# Minibinder against a bacterial lactose/cellobiose transporter subunit IIA

## Target and site

The target was the PTS lactose/cellobiose transporter subunit IIA from an Erysipelotrichaceae bacterium; the sequence used may be one domain of it. Proteins of this family relay phosphate during sugar uptake.

Target sequence: MNKTVESSITQLIGYAGAARSNYIKAIDAVSDGEEFDKLIAEGDNWYDLAHQAHFRLLKENPEGNLNSFLLMVHAEDQLTSAETFRIIAEKIRTIVIN

The site lay mostly on target helices and had two characters. One end was greasy, with I24, I27, F85, I88, I92, I95 and V96. The middle was more polar, with H74, D77, Q78 and S81, and led to L70, L71 and N67. Charged residues dotted the surface: E6, R20, D28 and K91.

The binder was a 78-residue minibinder that met the target with two helices.

Starting design: NELIEQIQELSREVGARFDDLSAEIHDLADRAENDPDVDPDEILRKFDEARTDFRAYERESVPEILGLLDALEEEKRQ

This is the structural model for those sequences.
């Protein structure tokens, strides 16, 4: 049970990292609107998976050992990081278009 | 545009650093689960160090990116 929770938290961290990676690639592609939109959408797909996993874990009220607690704290940092880069990507795109 | 390139480069650097920190955290979790000799206080200390580094880098780098975005916006108005 605790090991299943830890595996789920690790998966959440991976999803958040994948979302962030796609948002950063979108920043790189800021001058190509089609590629930008594609990368944002891909990032959003990964972010949705992360959000769903996070919500499931919160509902389960995981009974953590030290590892589960530390991993969950890190997972929330990773979710925030992904959100930050989505905001940055949208801001640079808006400036470039206008 | 030099500002766009700076924003792109800094974003890649921050992302790469965050990926490295995530890998370090996963390694710490794996060691804590699979190494019967590991000291739990050492794992906690290393996690705290890694998380402190993450927050410090974010606190320094994100405002720098936002400042470059402000500069880019000002350049476009001129």
């Amino acid at each position: 049970m605790n090991k299943t929770v830890e595996s789920s938290i690790t998966q959440l961290i991976g999803y958040a990292g994948a979302a962030r990676s796609n948002y950063i690639k979108a920043i790189d592609a800021v001058s190509d609107g089609e590629e930008f939109d594609k990368l944002i959408a891909e990032g959003d797909n990964w972010y949705d998976l992360a959000h769903q996993a996070h919500f499931r874990l919160l509902k389960e009220n995981p009974e953590g050992n030290l590892n589960s607690f530390l991993l969950m704290v890190h997972a929330e940092d990773q979710l925030t990081s992904a959100e930050t880069f989505r905001i940055i990507a949208e801001k640079i795109r808006t400036i470039v278009i206008n | 545009n030099e500002l766009i390139e700076q924003i792109q480069e800094l974003s890649r650097e921050v992302g790469a650093r965050f990926d490295d920190l995530s890998a370090e955290i996963h390694d710490l979790a794996d060691r804590a689960e699979n190494d019967p000799d590991v000291d739990p206080d050492e794992i906690l200390r290393k996690f705290d160090e890694a998380r402190t580094d993450f927050r410090a880098y974010e606190r320094e780098s994100v405002p720098e990116i936002l400042g470059l975005l402000d500069a880019l916006e000002e350049e476009k108005r001129q």

On helix 1, binder I4, I7, S11 and V14 covered the greasy end, Q8 hydrogen-bonded to the target backbone at I27 and D28, and R12 and D19 formed salt bridges with target D28 and R20. F18 lay across target R20, S81 and F85. E33 sat close to target E6, a like charge. On helix 2, F47 packed against target L70 and H74, R51 paired with D77, and I65, L69 and L72 met the greasy end again.

Structures and outcomes alike were computed: every result below is a predicted change in binding, and nothing was measured at the bench. Each trial was compared with the reference, meaning the best design so far.

## Trial 1: E33N/P40A

This pair left predicted binding about where it was, so the reference stayed as it was. E33 had been near target E6, and the neutral N33 packed against that same residue. P40 had only grazed target L66, and A40 made no steady contact. Removing a like charge might have been expected to help, but the contacts do not show why it made no difference.

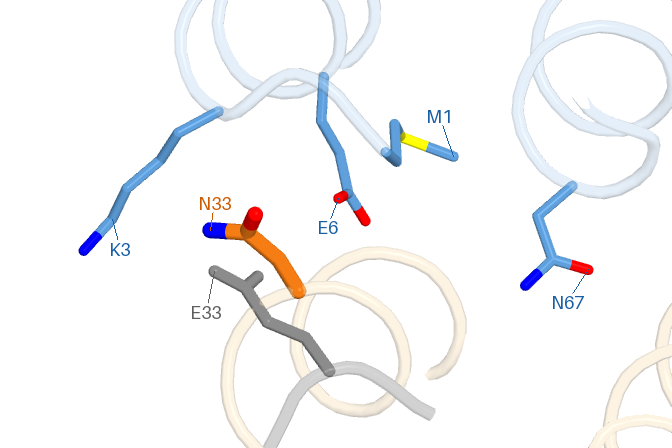
Close-up of E33N, with the old side chain in gray, the new one in orange, and target residues M1, K3, E6 and N67 in blue. These views use one predicted model apiece and draw its polar contacts as dashes; a bond that most other predictions lack is treated as absent in the text.

## Trial 2: E33A/L69Y

With these two mutations the design was far less likely to bind, by the model, and neither was kept. A33 packed on target N67. L69 had rested on target K91, I92 and I95; Y69 kept K91 and I95 but lost I92. Farther off, F18 left target F85 for H74, D77 and Q78. Tyrosine's bulk and polar hydroxyl may suit this greasy stretch poorly, though E33A could have contributed.

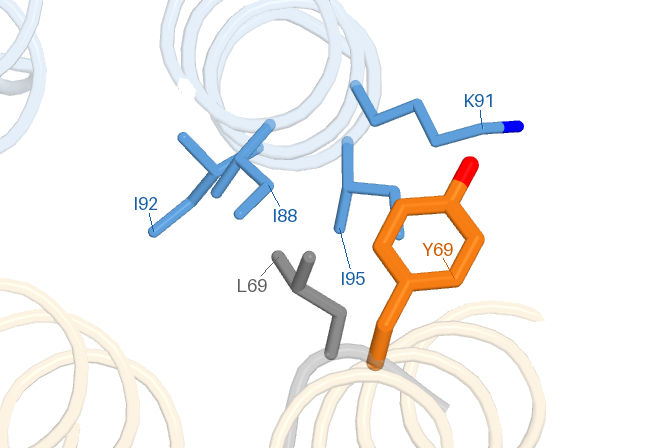
Close-up of L69Y beside target residues I88, K91, I92 and I95.

## Trial 3: F18L/R51H/L66F

The triple mutant was predicted to bind more tightly, and it became the new reference with all three mutations. L18 kept target R20 and F85 but gave up S81. R51 had a salt bridge with target D77; H51 replaced it with a hydrogen bond to D77 and packed on H74. L66 had barely reached target K91, whereas F66 packed on I87 and I88. The larger greasy surface of F66 probably helped, but the trial does not separate the three.

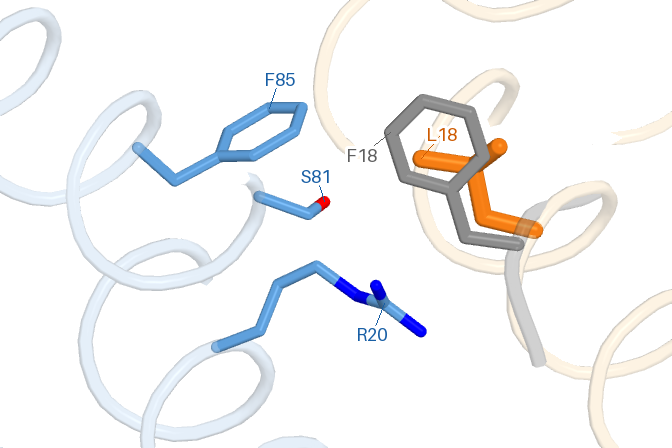
Close-up of F18L with target residues R20, S81 and F85.

## Trial 4: L18M/S22E

Predicted binding hardly moved, and the reference was retained. M18 held on to target R20 but lost F85. S22 had made only marginal contact; E22 formed a salt bridge with target R20 and packed on I13. Meanwhile binder E58 lost its hydrogen bond to target S81. The new charge pair may simply have been offset by these losses.

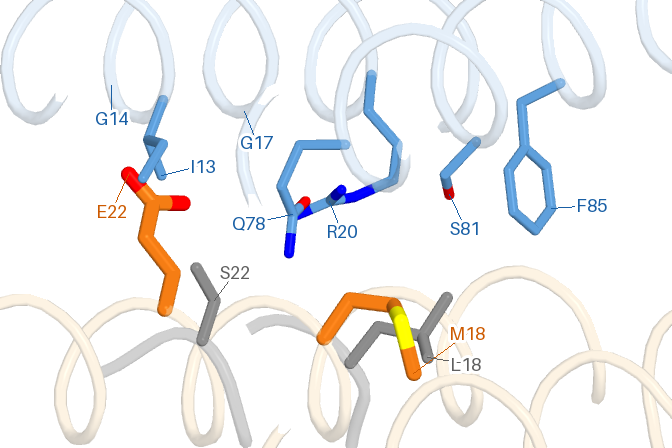
Close-up of S22E and L18M around target residues I13, G14, G17, R20, Q78, S81 and F85.

## Trial 5: S11I/A32R/E58D

By the model, this combination was far less likely to bind, and it was dropped. I11 touched target I24 and F85 as well as the I27 that S11 had covered, and R32 gained packing on L66. D58, however, lost E58's contact and hydrogen bond with target S81, perhaps because its side chain is shorter. I7 also came away from target I92. The trial cannot say which mutation did the harm.

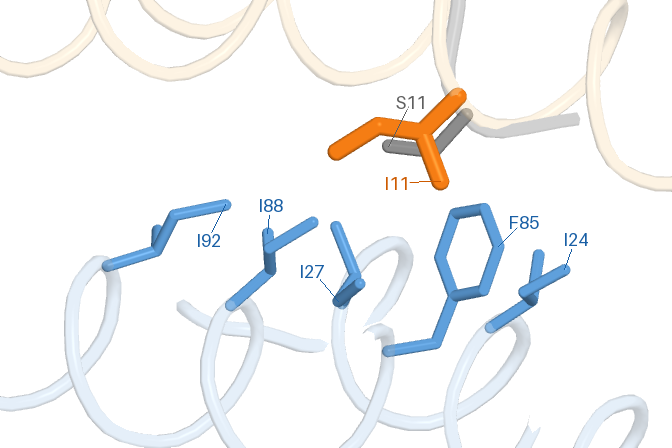
Close-up of S11I among target residues I24, I27, F85, I88 and I92.

## Trial 6: F54I/I65V

Here the prediction was essentially unchanged, and the reference stood. F54 had packed on target H74, Q78 and S81, while I54 only skimmed H74. V65 kept target I88 but lost F85. Both side chains shrank and both lost contact, yet the contacts do not explain why this carried no predicted cost.

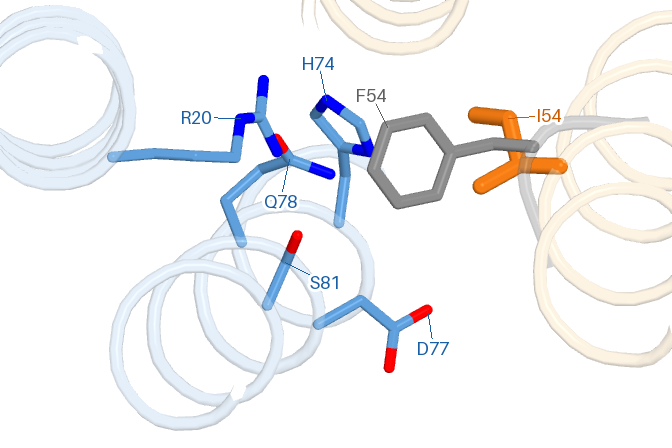
Close-up of F54I facing target residues R20, H74, D77, Q78 and S81.

## Trial 7: I43L/F47H

This pair was predicted to bind far more tightly, and both mutations entered the new reference. Residue 43 had no steady target contact before or after. F47 had packed only on target L71; H47 packed on L70 and L71 and hydrogen-bonded to N67 and H74. Nearby, A50 gained target H74, F54 gained D77 and Y57 gained S81, while H51 lost its contacts with H74 and D77. Histidine's ability to both pack and hydrogen-bond probably suits this mixed patch, although I43L was not tested alone.

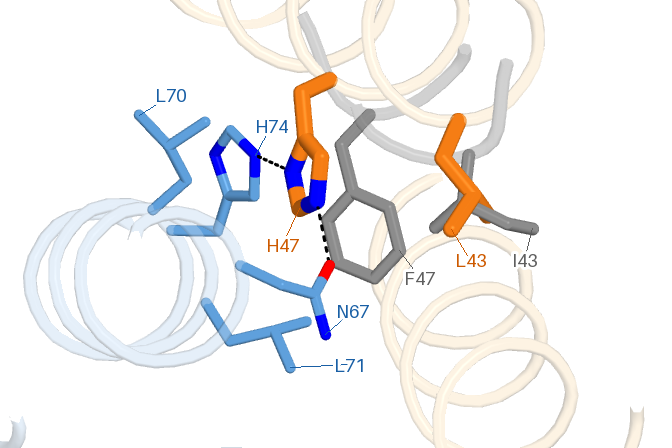
Close-up of F47H and I43L near target residues N67, L70, L71 and H74.

## Trial 8: I25V/E33L/K76M

The three mutations together made binding less likely, by the model, and were not carried forward. I25 had packed on target I13, H74 and Q78, but the smaller V25 reached only H74. L33 still packed on target E6, now without the like charge, and M76 stayed on I95. H47 also lost its hydrogen bond to target H74. The lost bulk at position 25 is one plausible cause.

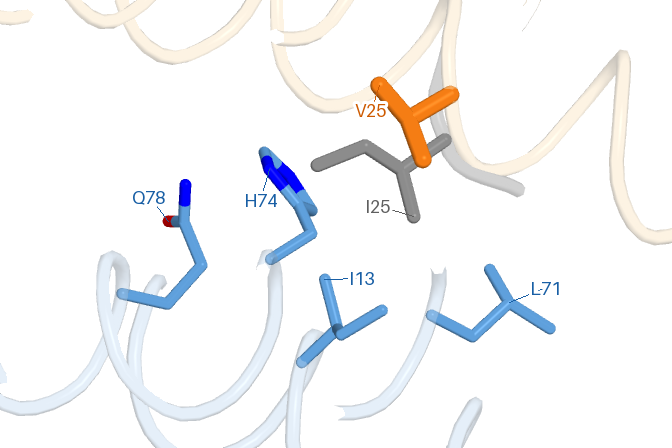
Close-up of I25V against target residues I13, L71, H74 and Q78.

## Trial 9: Y57F/K76R

No real change was predicted, so the reference kept Y57 and K76. F57 held target S81 and added T84 and F85. K76 had packed on target I95; R76 moved to V96, packing there and hydrogen-bonding to its backbone. These extra contacts brought no predicted gain, and nothing in them explains why.

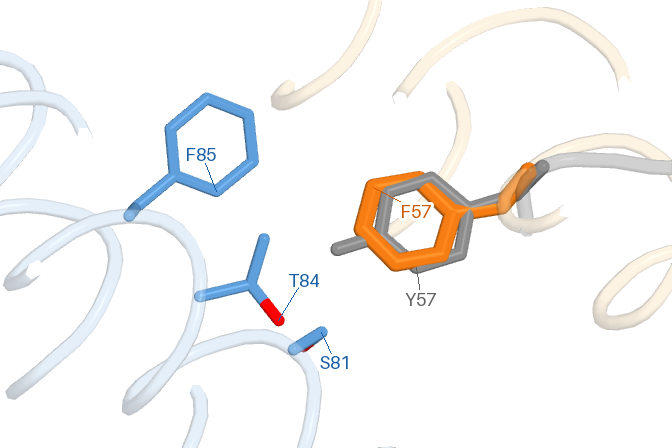
Close-up of Y57F with target residues S81, T84 and F85.

## Trial 10: L18F/H26F/F66L

This set, which restored the starting residues at 18 and 66, was predicted to bind far more weakly and was rejected. F18 spread over target R20, H74, D77, Q78 and S81. F26 exchanged target T10 for I13 and L71. L66 made no steady contact, where F66 had covered I87, I88 and K91. The binder's whole pose shifted, and H47 lost its hydrogen bond to target N67. Losing the aromatic surface at 66 may have mattered, but the shift blurs the cause.

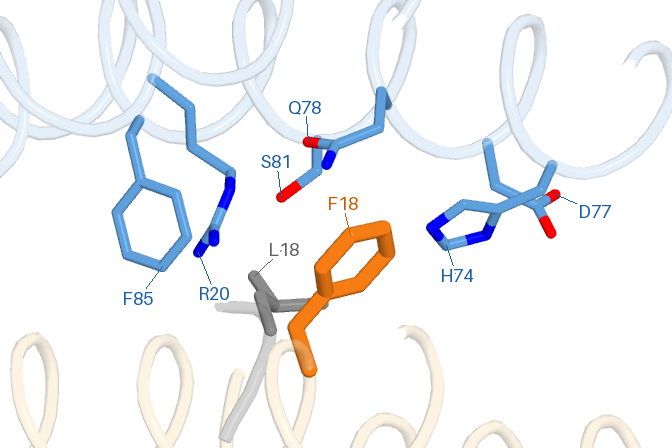
Close-up of L18F over target residues R20, H74, D77, Q78, S81 and F85.

## Trial 11: I4D/Y57F

The double mutant was far less likely to bind, by the model, and the reference was unchanged. I4 had packed on target V96, while D4 barely brushed I92. F57 made no steady contact this time, and H47 lost its hydrogen bond to target H74. Since Y57F had been tolerated alongside K76R in trial 9, the likelier culprit is I4D, which put a charge against a greasy surface.

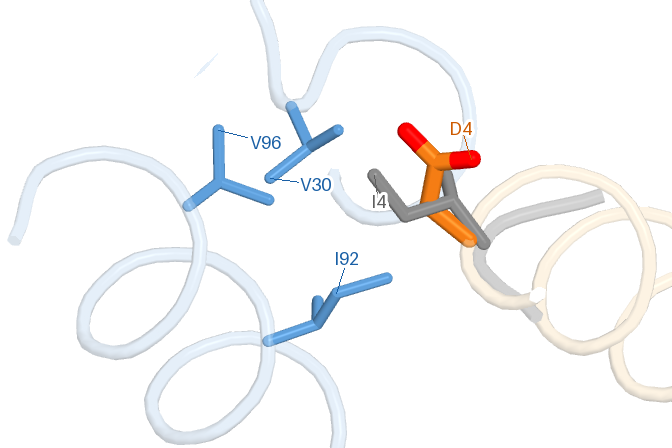
Close-up of I4D by target residues V30, I92 and V96.

## Trial 12: S11A/V14I/H47L

Weaker binding was predicted for this trio, and none of it was kept. A11 and I14 held the same partners as before, target I27 and F85. L47 packed on target N67 but lost the hydrogen bonds to N67 and H74 and the packing on L70 and L71. Leucine's side chain cannot hydrogen-bond, which fits the idea that H47 was valuable, though three mutations changed together.

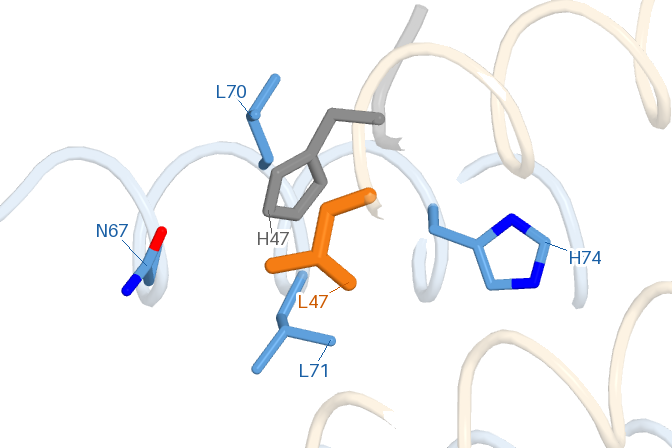
Close-up of H47L with target residues N67, L70, L71 and H74.

## Trial 13: Q8V/S22L/E33A

The model made this version far less likely to bind, and the reference stayed. Q8 had hydrogen-bonded to the target backbone at I27 and D28; V8 only packed on D28. L22 packed on target H74 in place of S22's hydrogen bond to Q78, and A33 moved to N67. R12 lost its packing on target D28, and V14 lost F85. Valine has no polar group to replace the glutamine's hydrogen bond, a likely part of the loss.

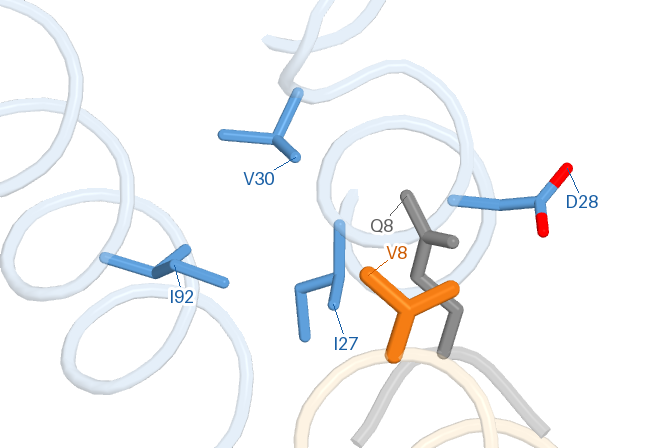
Close-up of Q8V next to target residues I27, D28, V30 and I92.

## Trial 14: D30M/L69K

Binding was predicted to be weaker with this pair, and L69 and D30 remained in the reference. D30 had scarcely touched target E6, and M30 made no steady contact. K69 kept target K91 and I92 and swapped I88 for I95. The contact was broadly preserved, so a reasonable inference is that a second positive charge beside target K91 was unwelcome.

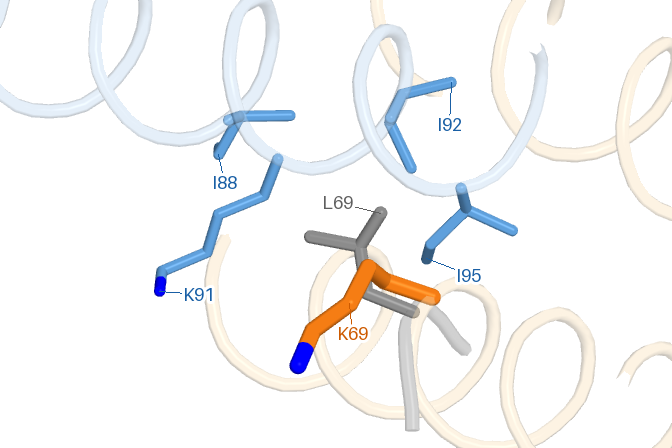
Close-up of L69K amid target residues I88, K91, I92 and I95.

## Trial 15: I7M/E33F

These mutations gave a far weaker predicted binder and were discarded. M7 stayed on target I92. F33 packed broadly, on target M1, E6, I9 and L71, where E33 had met only E6. Elsewhere H47 lost its hydrogen bond to target N67, and A50 lost H74. More contact at 33 evidently did not make up for the rest, but the contacts do not settle which mutation was at fault.

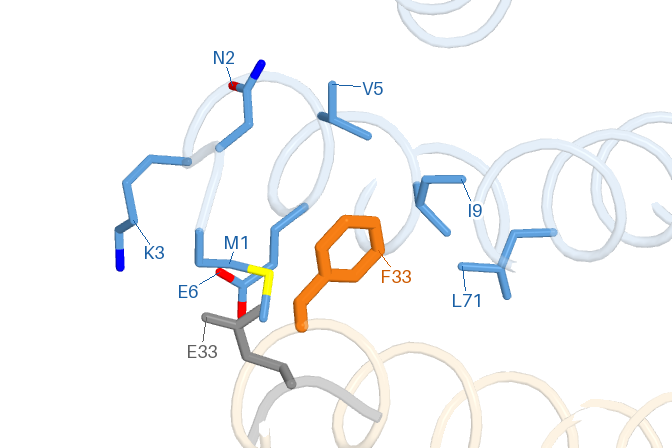
Close-up of E33F within reach of target residues M1, N2, K3, V5, E6, I9 and L71.

## Trial 16: D30K/L72F

By the model, this design was less likely to bind, and the reference held. K30 made no steady contact, despite having the opposite charge to nearby target E6. L72 had packed on target I95; F72 added I92 and V96. At the same time I4 lost target V96, so the bulkier F72 may have taken its place there.

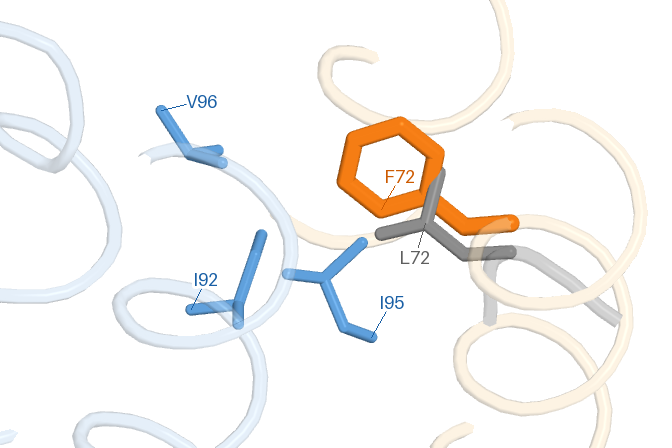
Close-up of L72F on target residues I92, I95 and V96.

## Trial 17: S22M/L72Q/E73D

The triple mutant was predicted to bind far more weakly, leaving the reference in place. M22 packed on target I13 and Q78 but lost S22's hydrogen bond to Q78. Q72 barely met target I95. D73 still packed on I95 but lost E73's salt bridge with target K91. A polar side chain at 72 and a shorter acid at 73 could each have weakened the greasy end.

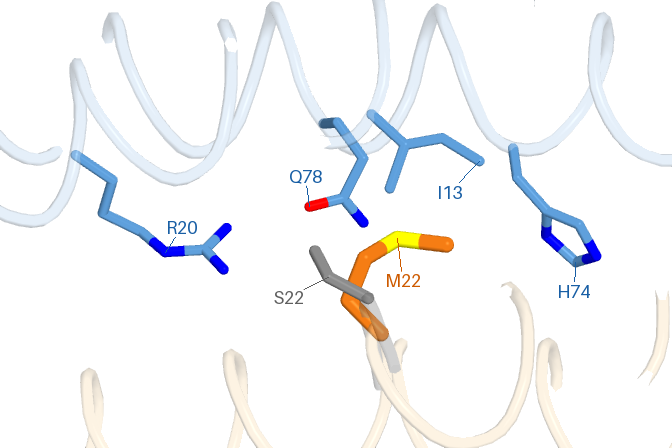
Close-up of S22M near target residues I13, R20, H74 and Q78.

## Trial 18: H26K/L28A/E33W

This combination was predicted to bind more weakly, so the reference was not replaced. K26 kept target T10, and A28 lost L28's slight touch on L71. W33 packed on target M1, E6 and N67 and hydrogen-bonded to E6. Away from these positions, I25 lost target I13, A50 lost H74 and Y57 lost S81. Those losses may outweigh the tryptophan's gains, but the cause remains open.

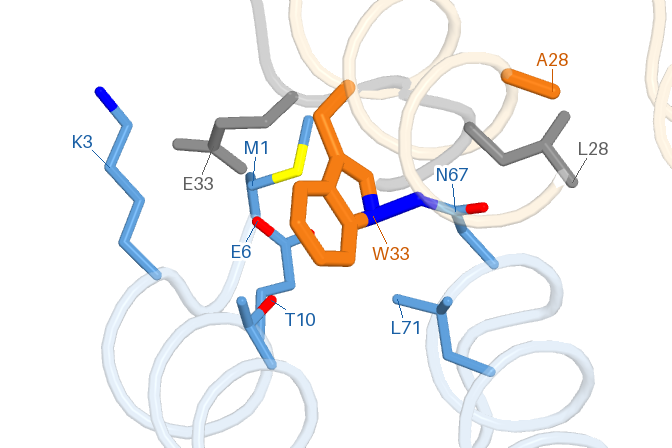
Close-up of E33W and L28A by target residues M1, K3, E6, T10, N67 and L71.

## Final design

The best design overall was the reference set in trial 7. It differed from the start by F18L, I43L, F47H, R51H and L66F, and was predicted to bind far more tightly than the starting design.

Final sequence: NELIEQIQELSREVGARLDDLSAEIHDLADRAENDPDVDPDELLRKHDEAHTDFRAYERESVPEIFGLLDALEEEKRQ

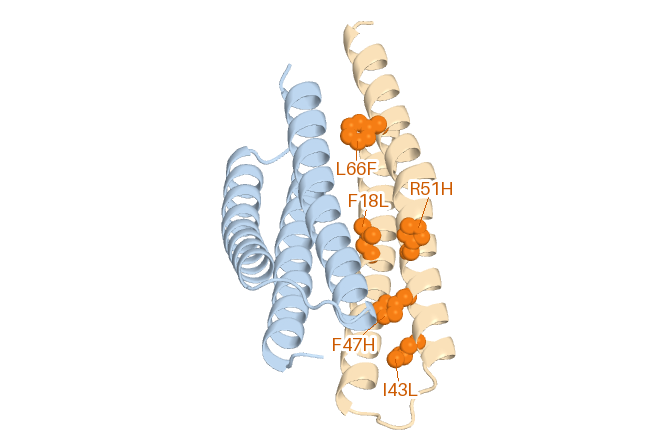
The whole final complex, with the target in pale blue, the binder in pale orange, and side chains that differ from the start as orange spheres.

## What this target wants from a binder

The predictions favor a greasy seam matched to target F85, I88, I92, I95 and V96. Binder I4, I7, V14, I65, L69 and L72 supplied it. Leucine looked best at 69, where tyrosine and lysine both came with losses, and at 72, where phenylalanine and glutamine did. Aspartate at 4 looked especially poor. F66 extended the seam onto target I87 and I88, and the trial that reverted it lost ground, though other mutations came along each time.

The more polar middle favored side chains that pack and hydrogen-bond together. H47, between target L70, L71, N67 and H74, was the clearest case: it arrived with the largest gain, and replacing it with leucine accompanied a loss. Q8, hydrogen-bonded to the target backbone, also looked worth keeping. Position 57 seemed to accept tyrosine or phenylalanine.

Charges were best placed opposite their partners: R12 by target D28, D19 by R20, E73 by K91. The first two were never mutated, so their value is only inferred.

E33 remains a puzzle. Its like charge beside target E6 looks like a flaw, yet asparagine brought no change, and alanine, leucine, phenylalanine and tryptophan appeared only in designs predicted to be worse, always with other mutations. What the predictions advise against is polar or charged groups on the greasy seam, and assuming that more contact means better binding: larger side chains at 11, 33 and 72 all gained contacts in designs that fared worse.